# Side-chain preferences of a minibinder against a Flavobacteriaceae lysozyme inhibitor

A lone tyrosine, set in a loop, was the only aromatic residue at the site studied here on a lysozyme inhibitor from Flavobacteriaceae. The rest of the site mixed aliphatic, polar and charged residues across strands and loops. All structures and binding outcomes below came from computational prediction, and none was measured experimentally.

Target sequence: MKNLLKRTLLVCLVLTLFTCTSDLSGNDISADLTPSQLNDPCVDQDPITRVINNGTVTIDFKVVDSDGVVLVDIPNIPANTTTSWASFEEGDVLFSIDSNQTSVSDEKVQLTMGSCMAYEIEIDSNNEIVSYTPIIL

Starting minibinder, 80 residues: DDDIEEKTFKYRFFKDGKMYEGSVKLPVNLKEKEQTFNFSYINEEDGFIVNTELELLIKEKDGEKQKIAIFKFNFEDLKQ

Predicted structure:
């Protein structure tokens, strides 16, 4: 048992060397950058959309492709609510805002969405779409 | 006169969870960057009218032109 103390110390040094091999990551330049999560430009990503409902009524939101297939369906968006981002297949699409109120016009925007495009649909206090122009990410 | 071209527009809207499709021919001015049309869709079987305003926009961003169609649908029920 007495010699085990010195051998345990050497085994701990070997384990700390293995741990120090893991701790060589602390001396890595990669600690400042993770290539996939911090500084990647948008490349070949499907287009994205979300709704900011600053209006006065609950709305239904859909993205519909040129064949009438619903790509995104977010029903019952309350006033003062921002949805999560949703992605959809690129192409010619219709962004459809629908309300259950006959006194409020239903607005729909048709445009072409390509890769790395985002359309954040803000609805103002008059229940109208603020901008019809997507952005390039 | 040579600036006007008749174009057919297919459009879609939702009413009571059902998708509807219509078609309209409109005299589009090829030189205008903004123009507005008004037309109606009548569904006698389902008992409603949709009064529609279509705005056509050509926007330029980063040297590229983007065509945008904005539809505003106003529903009316047909009374028996």
């Amino acid at each position: 048992m007495k010699n085990l103390l010195k051998r345990t110390l050497l085994v701990c040094l070997v384990l700390t060397l293995f741990t120090c091999t893991s701790d060589l990551s602390g001396n890595d330049i990669s600690a400042d950058l993770t290539p996939s999560q911090l500084n990647d430009p948008c490349v070949d990503q499907d287009p994205i959309t979300r709704v900011i409902n600053n209006g006065t009524v609950t709305i239904d939101f859909k993205v519909v492709d040129s064949d009438g297939v619903v790509l995104v369906d977010i029903p019952n968006i309350p006033a003062n609510t921002t949805t999560s981002w949703a992605s959809f297949e690129e192409g010619d699409v219709l962004f459809s805002i629908d309300s259950n109120q006959t006194s409020v016009s239903d607005e729909k925007v048709q445009l072409t969405m390509g890769s790395c495009m985002a359309y954040e649909i803000e609805i103002d206090s008059n229940n109208e779409i603020v901008s019809y122009t997507p952005i390039i990410l | 006169d040579d600036d006007i071209e008749e174009k057919t527009f297919k459009y879609r809207f939702f009413k009571d969870g059902k998708m509807y499709e219509g078609s309209v021919k409109l005299p589009v001015n090829l030189k205008e960057k903004e123009q507005t049309f008004n037309f109606s869709y009548i569904n006698e079987e389902d008992g409603f009218i949709v009064n529609t305003e279509l705005e056509l926009l050509i926007k330029e961003k980063d040297g590229e032109k983007q065509k945008i169609a904005i539809f505003k649908f106003n529903f009316e029920d047909l009374k028996q």

In the starting model, the binder's fifth strand ran alongside a target strand, with binder A69, F71 and F73 forming backbone hydrogen bonds to target Q110, K108 and D106. Binder I68 and I70 rested against the target's tyrosine, Y132, while the binder's first two strands reached a patch around target V64 and G68. Each candidate was made by editing the running best, initially this starting design, and was compared with it.

(1) The first candidate combined K to I at position 61 with I to F at position 70, and was predicted to bind more weakly. Binder K61, in the fourth strand, had made no stable contact, whereas I70 had lain against target Y132. The edited binder could not be placed reliably. A bulky ring may have fitted poorly beside the tyrosine, although the two edits were not separated.

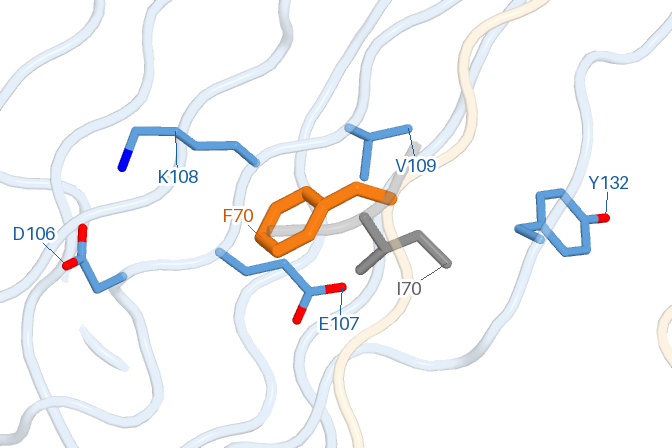
I to F at position 70, with the old side chain in gray, the new one in orange and target residues, including V109 and Y132, in blue. Dashes in these pictures mark polar contacts in a single prediction; the text follows the consensus of the predictions, so the two can differ.

(2) I to A at position 68 was expected to hurt. This fifth-strand isoleucine had contacted target Y132, and without it the binding mode became uncertain. Alanine's methyl group was probably too small to cover the aromatic surface.

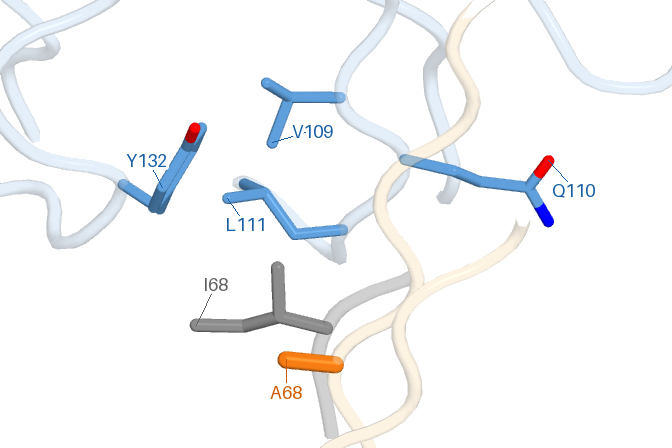
I to A at position 68, overlaid on the earlier pose near target L111 and Y132.

(3) With R to Y at position 12, in the first strand, the binder was predicted to bind more tightly. Arginine had touched target G68 and hydrogen-bonded to the backbone of target S66. Tyrosine kept these interactions, adding packing against target V64 and a hydrogen bond to the G68 backbone. Elsewhere, binder K10 reached the target S66 backbone and binder F71 met target L94. A ring tipped with a hydroxyl seemed well suited to this mixture of nonpolar surface and exposed backbone. This candidate became the running best.

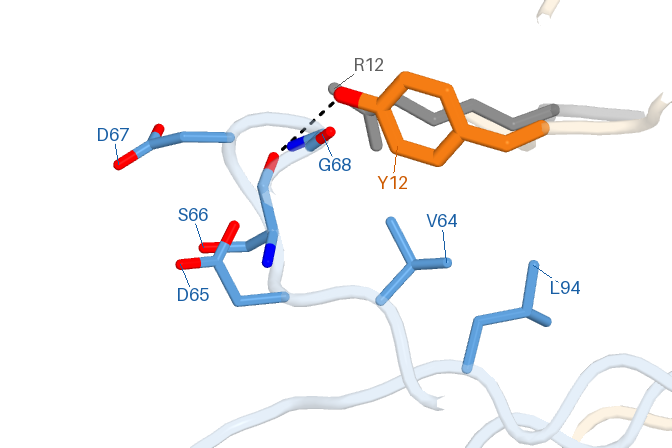
R to Y at position 12, with target V64, S66, G68 and L94.

(4) Much weaker binding was predicted for I to M at position 70. Isoleucine had packed against target Y132, but methionine gave no dependable model of the complex. Since both are hydrophobic, the position may have needed isoleucine's compact, branched shape, which also favors strand structure.

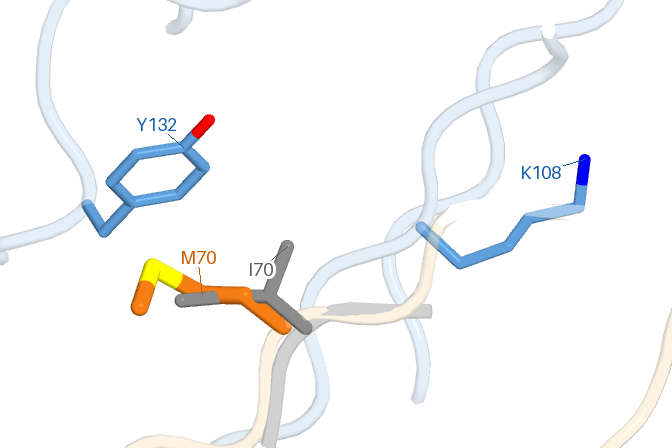
I to M at position 70, with target K108 and Y132.

(5) Together, I to S at position 68 and A to M at position 69 were expected to hurt. Binder I68 had contacted target L111 and Y132, while serine found no lasting partner. The binder adopted a different pose, in which its M69 lay against target K108 and the backbone pairing of position 69 with target Q110 was gone. Lost hydrophobic packing would agree with candidate 2, but either edit could have moved the binder.

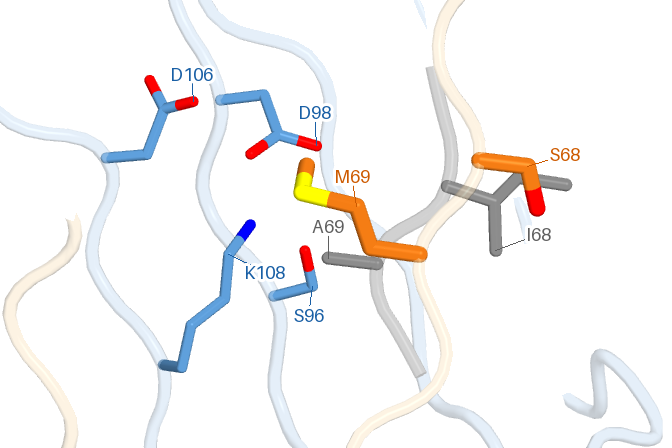
A to M at position 69 and I to S at position 68, with the old binder overlaid on the new pose near target D106 and K108.

(6) The candidate carrying Y to K at position 12 and F to R at position 73 was predicted to bind far more weakly. Binder Y12 had covered target V64 and G68, and binder F73 had leaned on target K108. No trustworthy pose remained. Loss of the tyrosine ring and repulsion between the new arginine and target K108 were both plausible causes.

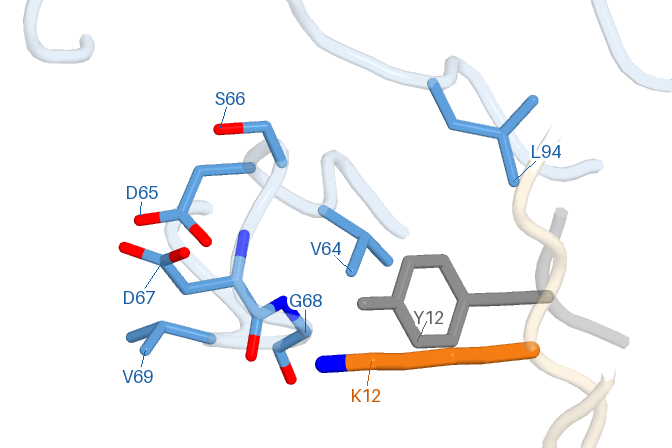
Y to K at position 12, overlaid on the earlier pose near target V64, S66 and G68.

(7) Y to M at position 12, paired with K to E at position 61, weakened the predicted binding. Methionine packed against target V64 and L94 but lacked tyrosine's hydrogen bonds to the target backbone. The contacts that binder K10 and F71 had gained in candidate 3 also disappeared, although binder I70 now met target V109. Binder K61 had grazed target P134, and glutamate made no persistent contact. Packing alone may have been insufficient at position 12, though the second edit could have contributed.

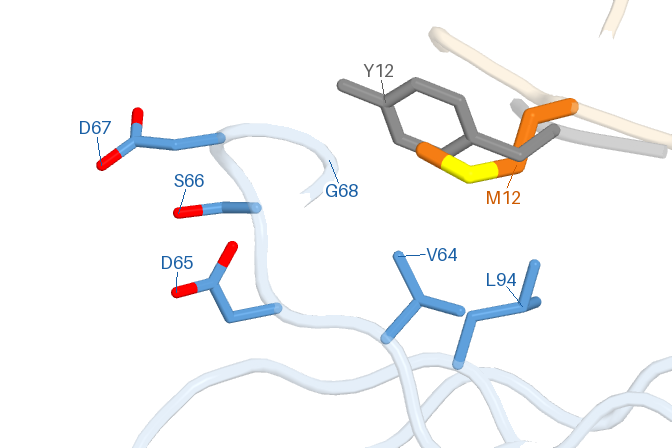
Y to M at position 12, with target V64, S66, G68 and L94.

(8) Y to R at position 12 and F to D at position 75 were jointly expected to hurt badly. The first edit removed the ring lying on target V64, the second replaced a side chain that had only brushed target D106, and the complex could no longer be modelled with confidence. Candidate 3 had already favored tyrosine over arginine, and placing an aspartate near target D106 may have added repulsion.

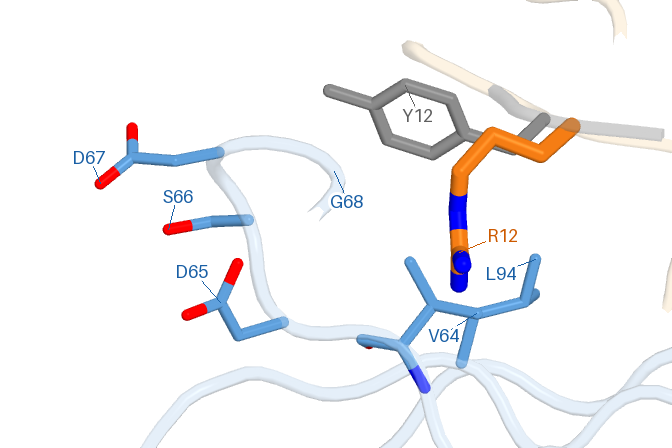
Y to R at position 12, overlaid on the earlier pose near target V64, S66 and G68.

(9) Q to R at position 66 brought a large predicted loss of binding. This fifth-strand glutamine had hydrogen-bonded to the backbone of target T112 and rested on target P134. Arginine left the binder's placement unresolved, suggesting that this version of the design depended on those contacts or could not accommodate the longer, charged side chain.

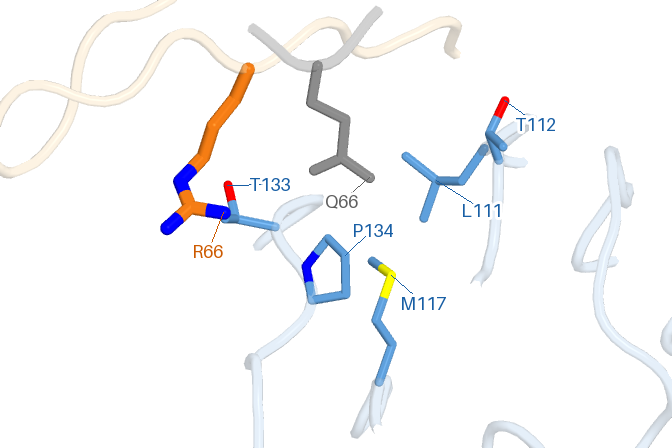
Q to R at position 66, overlaid on the earlier pose near target T112 and P134.

(10) After F to Q at position 73, the binder was predicted to bind far more tightly. Glutamine preserved the backbone pairing with target D106 and the packing against target K108, and added a hydrogen bond to that lysine. Binder F71 also settled against target K108. An amide can accept a hydrogen bond from lysine, which probably made it a better partner than a phenyl ring. The edit joined Y12 in the running best.

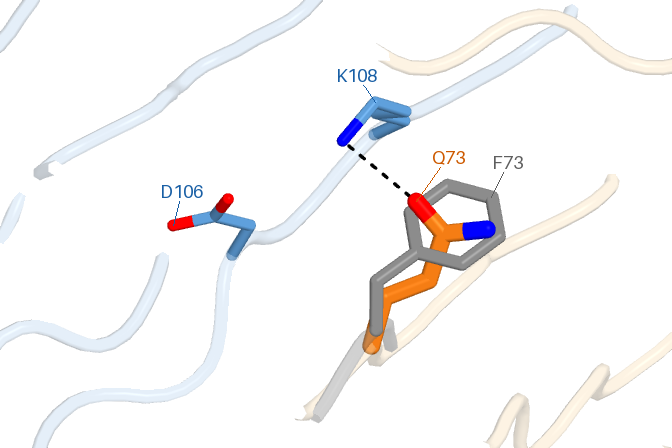
F to Q at position 73, with the old binder overlaid on the new pose near target D106 and K108.

(11) M to H at position 19, made alongside E to H at position 45, was expected to hurt severely. Binder M19, in the second strand, had covered target G68, and histidine lost that contact. The pose shifted, and binder K10 and Y12 lost their hydrogen bonds to the target backbone. Loop position 45 had no stable contact before or after, so the loss of methionine's packing was the likelier, though unproven, cause.

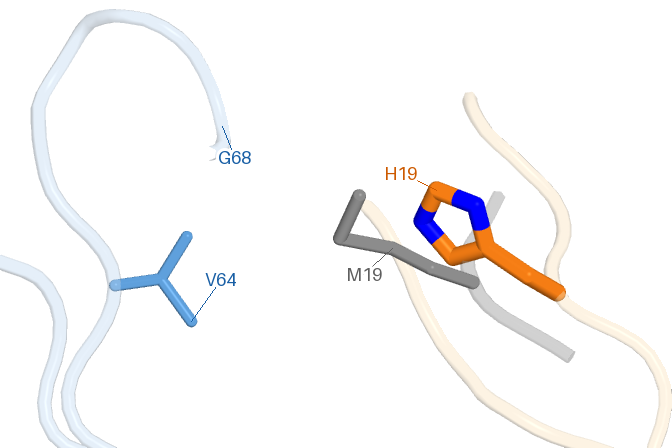
M to H at position 19, with target V64 and G68.

(12) E to R at position 55 left predicted binding about the same and was not retained. The fourth-strand glutamate had no regular partner, and arginine only skimmed target Y132. Binder K72 exchanged packing against target E107 for contact with target S105 and a salt bridge to target E128, apparently without net benefit.

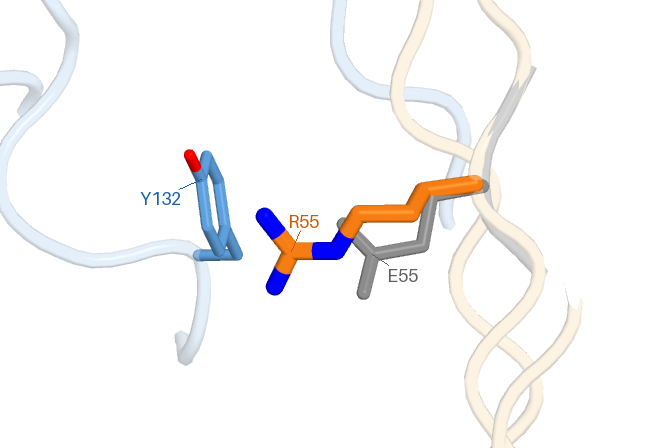
E to R at position 55, with target Y132.

(13) G to S at position 17 and Q to I at position 66 were expected to make little difference, so the running best stood. Loop position 17 did not engage the target in either form. Position 66 traded packing against target P134 for a marginal contact with target L111, suggesting that glutamine was dispensable in this design.

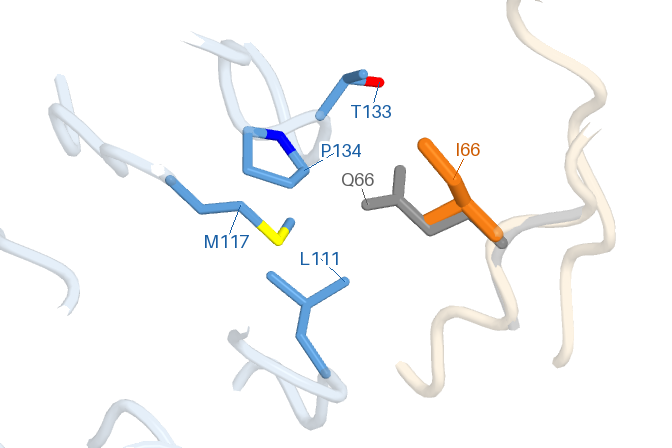
Q to I at position 66, with target L111 and P134.

(14) Combining Q to R at position 66 with L to I at position 78 produced no clear change in predicted binding, and neither edit was kept. Arginine lay against target P134 as glutamine had, while loop position 78 remained without a steady partner. The contrast with candidate 9 may mean that binder Q73 now secured the interface enough to tolerate arginine, although an effect of the loop edit was not excluded.

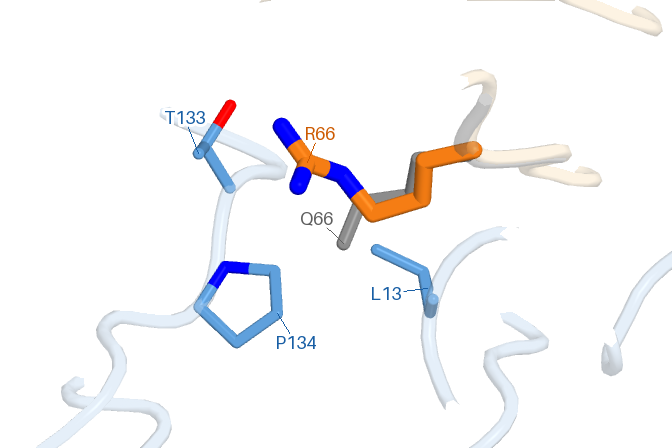
Q to R at position 66, with the old binder overlaid on the new pose near target T133 and P134.

(15) N to T at position 74 was expected neither to help nor to hurt, and was set aside. Threonine maintained the fifth strand's packing against target S105 but lost asparagine's hydrogen bond to it. That bond therefore seemed to contribute little.

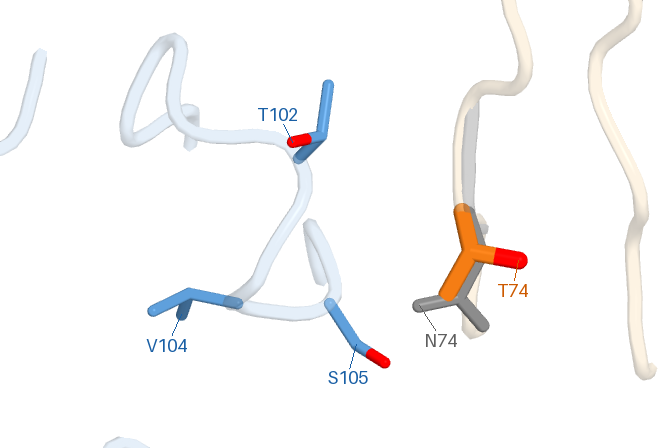
N to T at position 74, with target V104 and S105.

(16) The candidate with E to D at position 45 was predicted to bind much like the running best, which stayed in place. Shortening this loop side chain preserved its charge, and neither residue held a contact with the target.

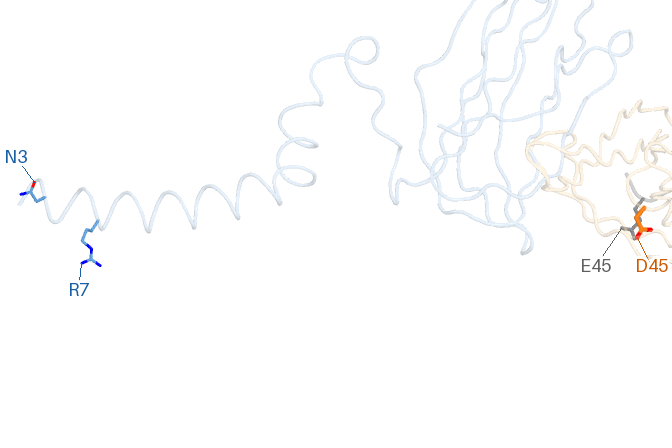
E to D at position 45, with target N3 and R7.

(17) For D to M at position 16, the predicted effect was neutral, and aspartate was retained. This loop position went from no sustained contact to a glancing one with target N100, probably burying too little of the methionine to matter.

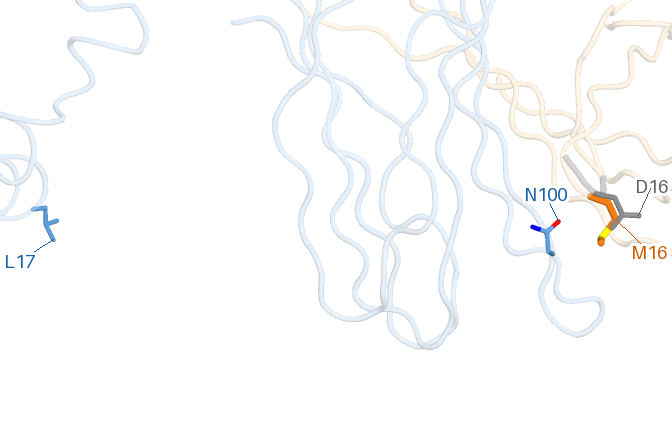
D to M at position 16, with target L17 and N100.

(18) K to I at position 61 and K to I at position 67 were together expected to help. Binder I61 packed against target P134, where lysine had made no stable contact, while position 67 remained at the fringe near target Q110. Binder L57 gained contact with target Y132, binder D62 with target I136, and binder K10 formed a backbone hydrogen bond to target Q110. In exchange, binder F14, Q66 and F71 lost their packing against target D98, P134 and L94, respectively. A nonpolar side chain beside proline offered a plausible explanation, but neither edit was tested alone. Both entered the running best.

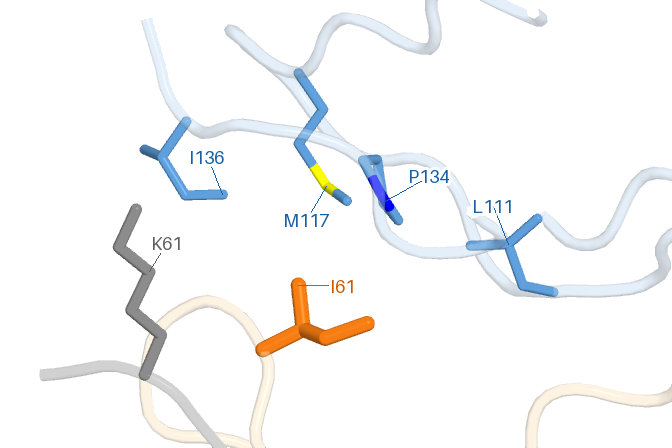
K to I at position 61, with the old binder overlaid on the new pose near target P134 and I136.

(19) Predicted binding was essentially unchanged by N to Q at position 74, which was not adopted. The longer amide reproduced asparagine's hydrogen bond and packing with target S105, consistent with a tolerant position.

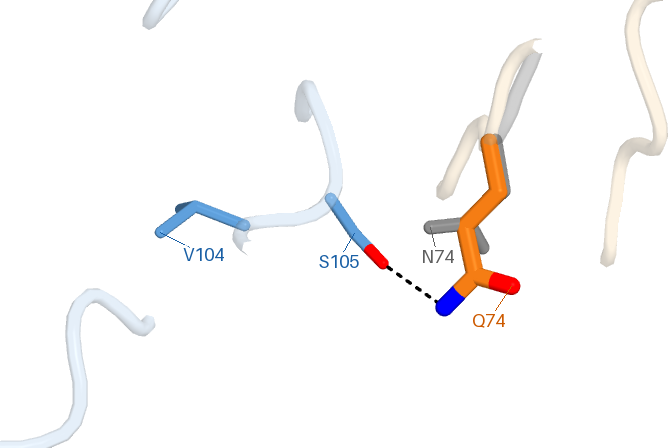
N to Q at position 74, with target V104 and S105.

The best design overall was candidate 18, which was predicted to bind far more tightly than the start. It carried R to Y at position 12, K to I at positions 61 and 67, and F to Q at position 73.

Final sequence: DDDIEEKTFKYYFFKDGKMYEGSVKLPVNLKEKEQTFNFSYINEEDGFIVNTELELLIKEIDGEKQIIAIFKQNFEDLKQ

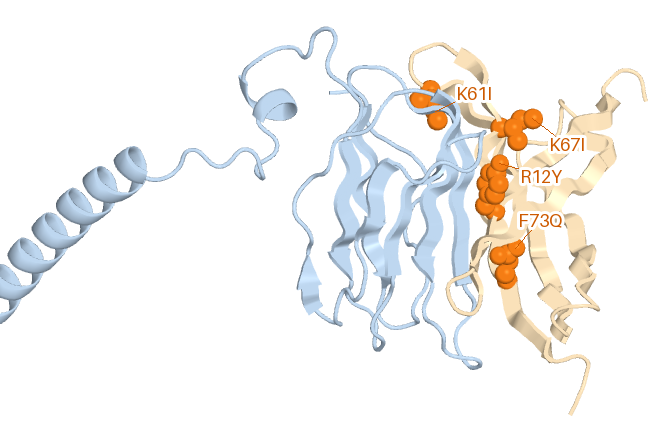
The final complex, with the target in pale blue, the binder in pale orange and side chains that differ from the start as orange spheres.

The predictions favored a binder whose positions 69, 71 and 73 paired through the backbone with target Q110, K108 and D106. Along that strand, they preferred isoleucine at binder positions 68 and 70, against target Y132, and a neutral amide at position 73, beside target K108. At the patch around target V64, S66 and G68, they favored binder Y12, which supplied both packing and hydrogen bonds, probably supported by binder M19. Isoleucines at binder positions 61 and 67 were favored as a pair, with the former covering target P134.

Candidates that shrank binder position 68, reshaped position 70, replaced Y12 or M19, or put charge at positions 73 or 75 were all predicted to bind more weakly, although several carried a second edit. Arginine at position 66 was tolerated in only one of its two settings, and the edits at positions 16, 17, 55, 74 and 78 brought no evident gain. Overall, the predictions favored branched hydrophobic side chains around the target's tyrosine, and uncharged hydrogen-bonding groups facing target K108 and the exposed loop backbone.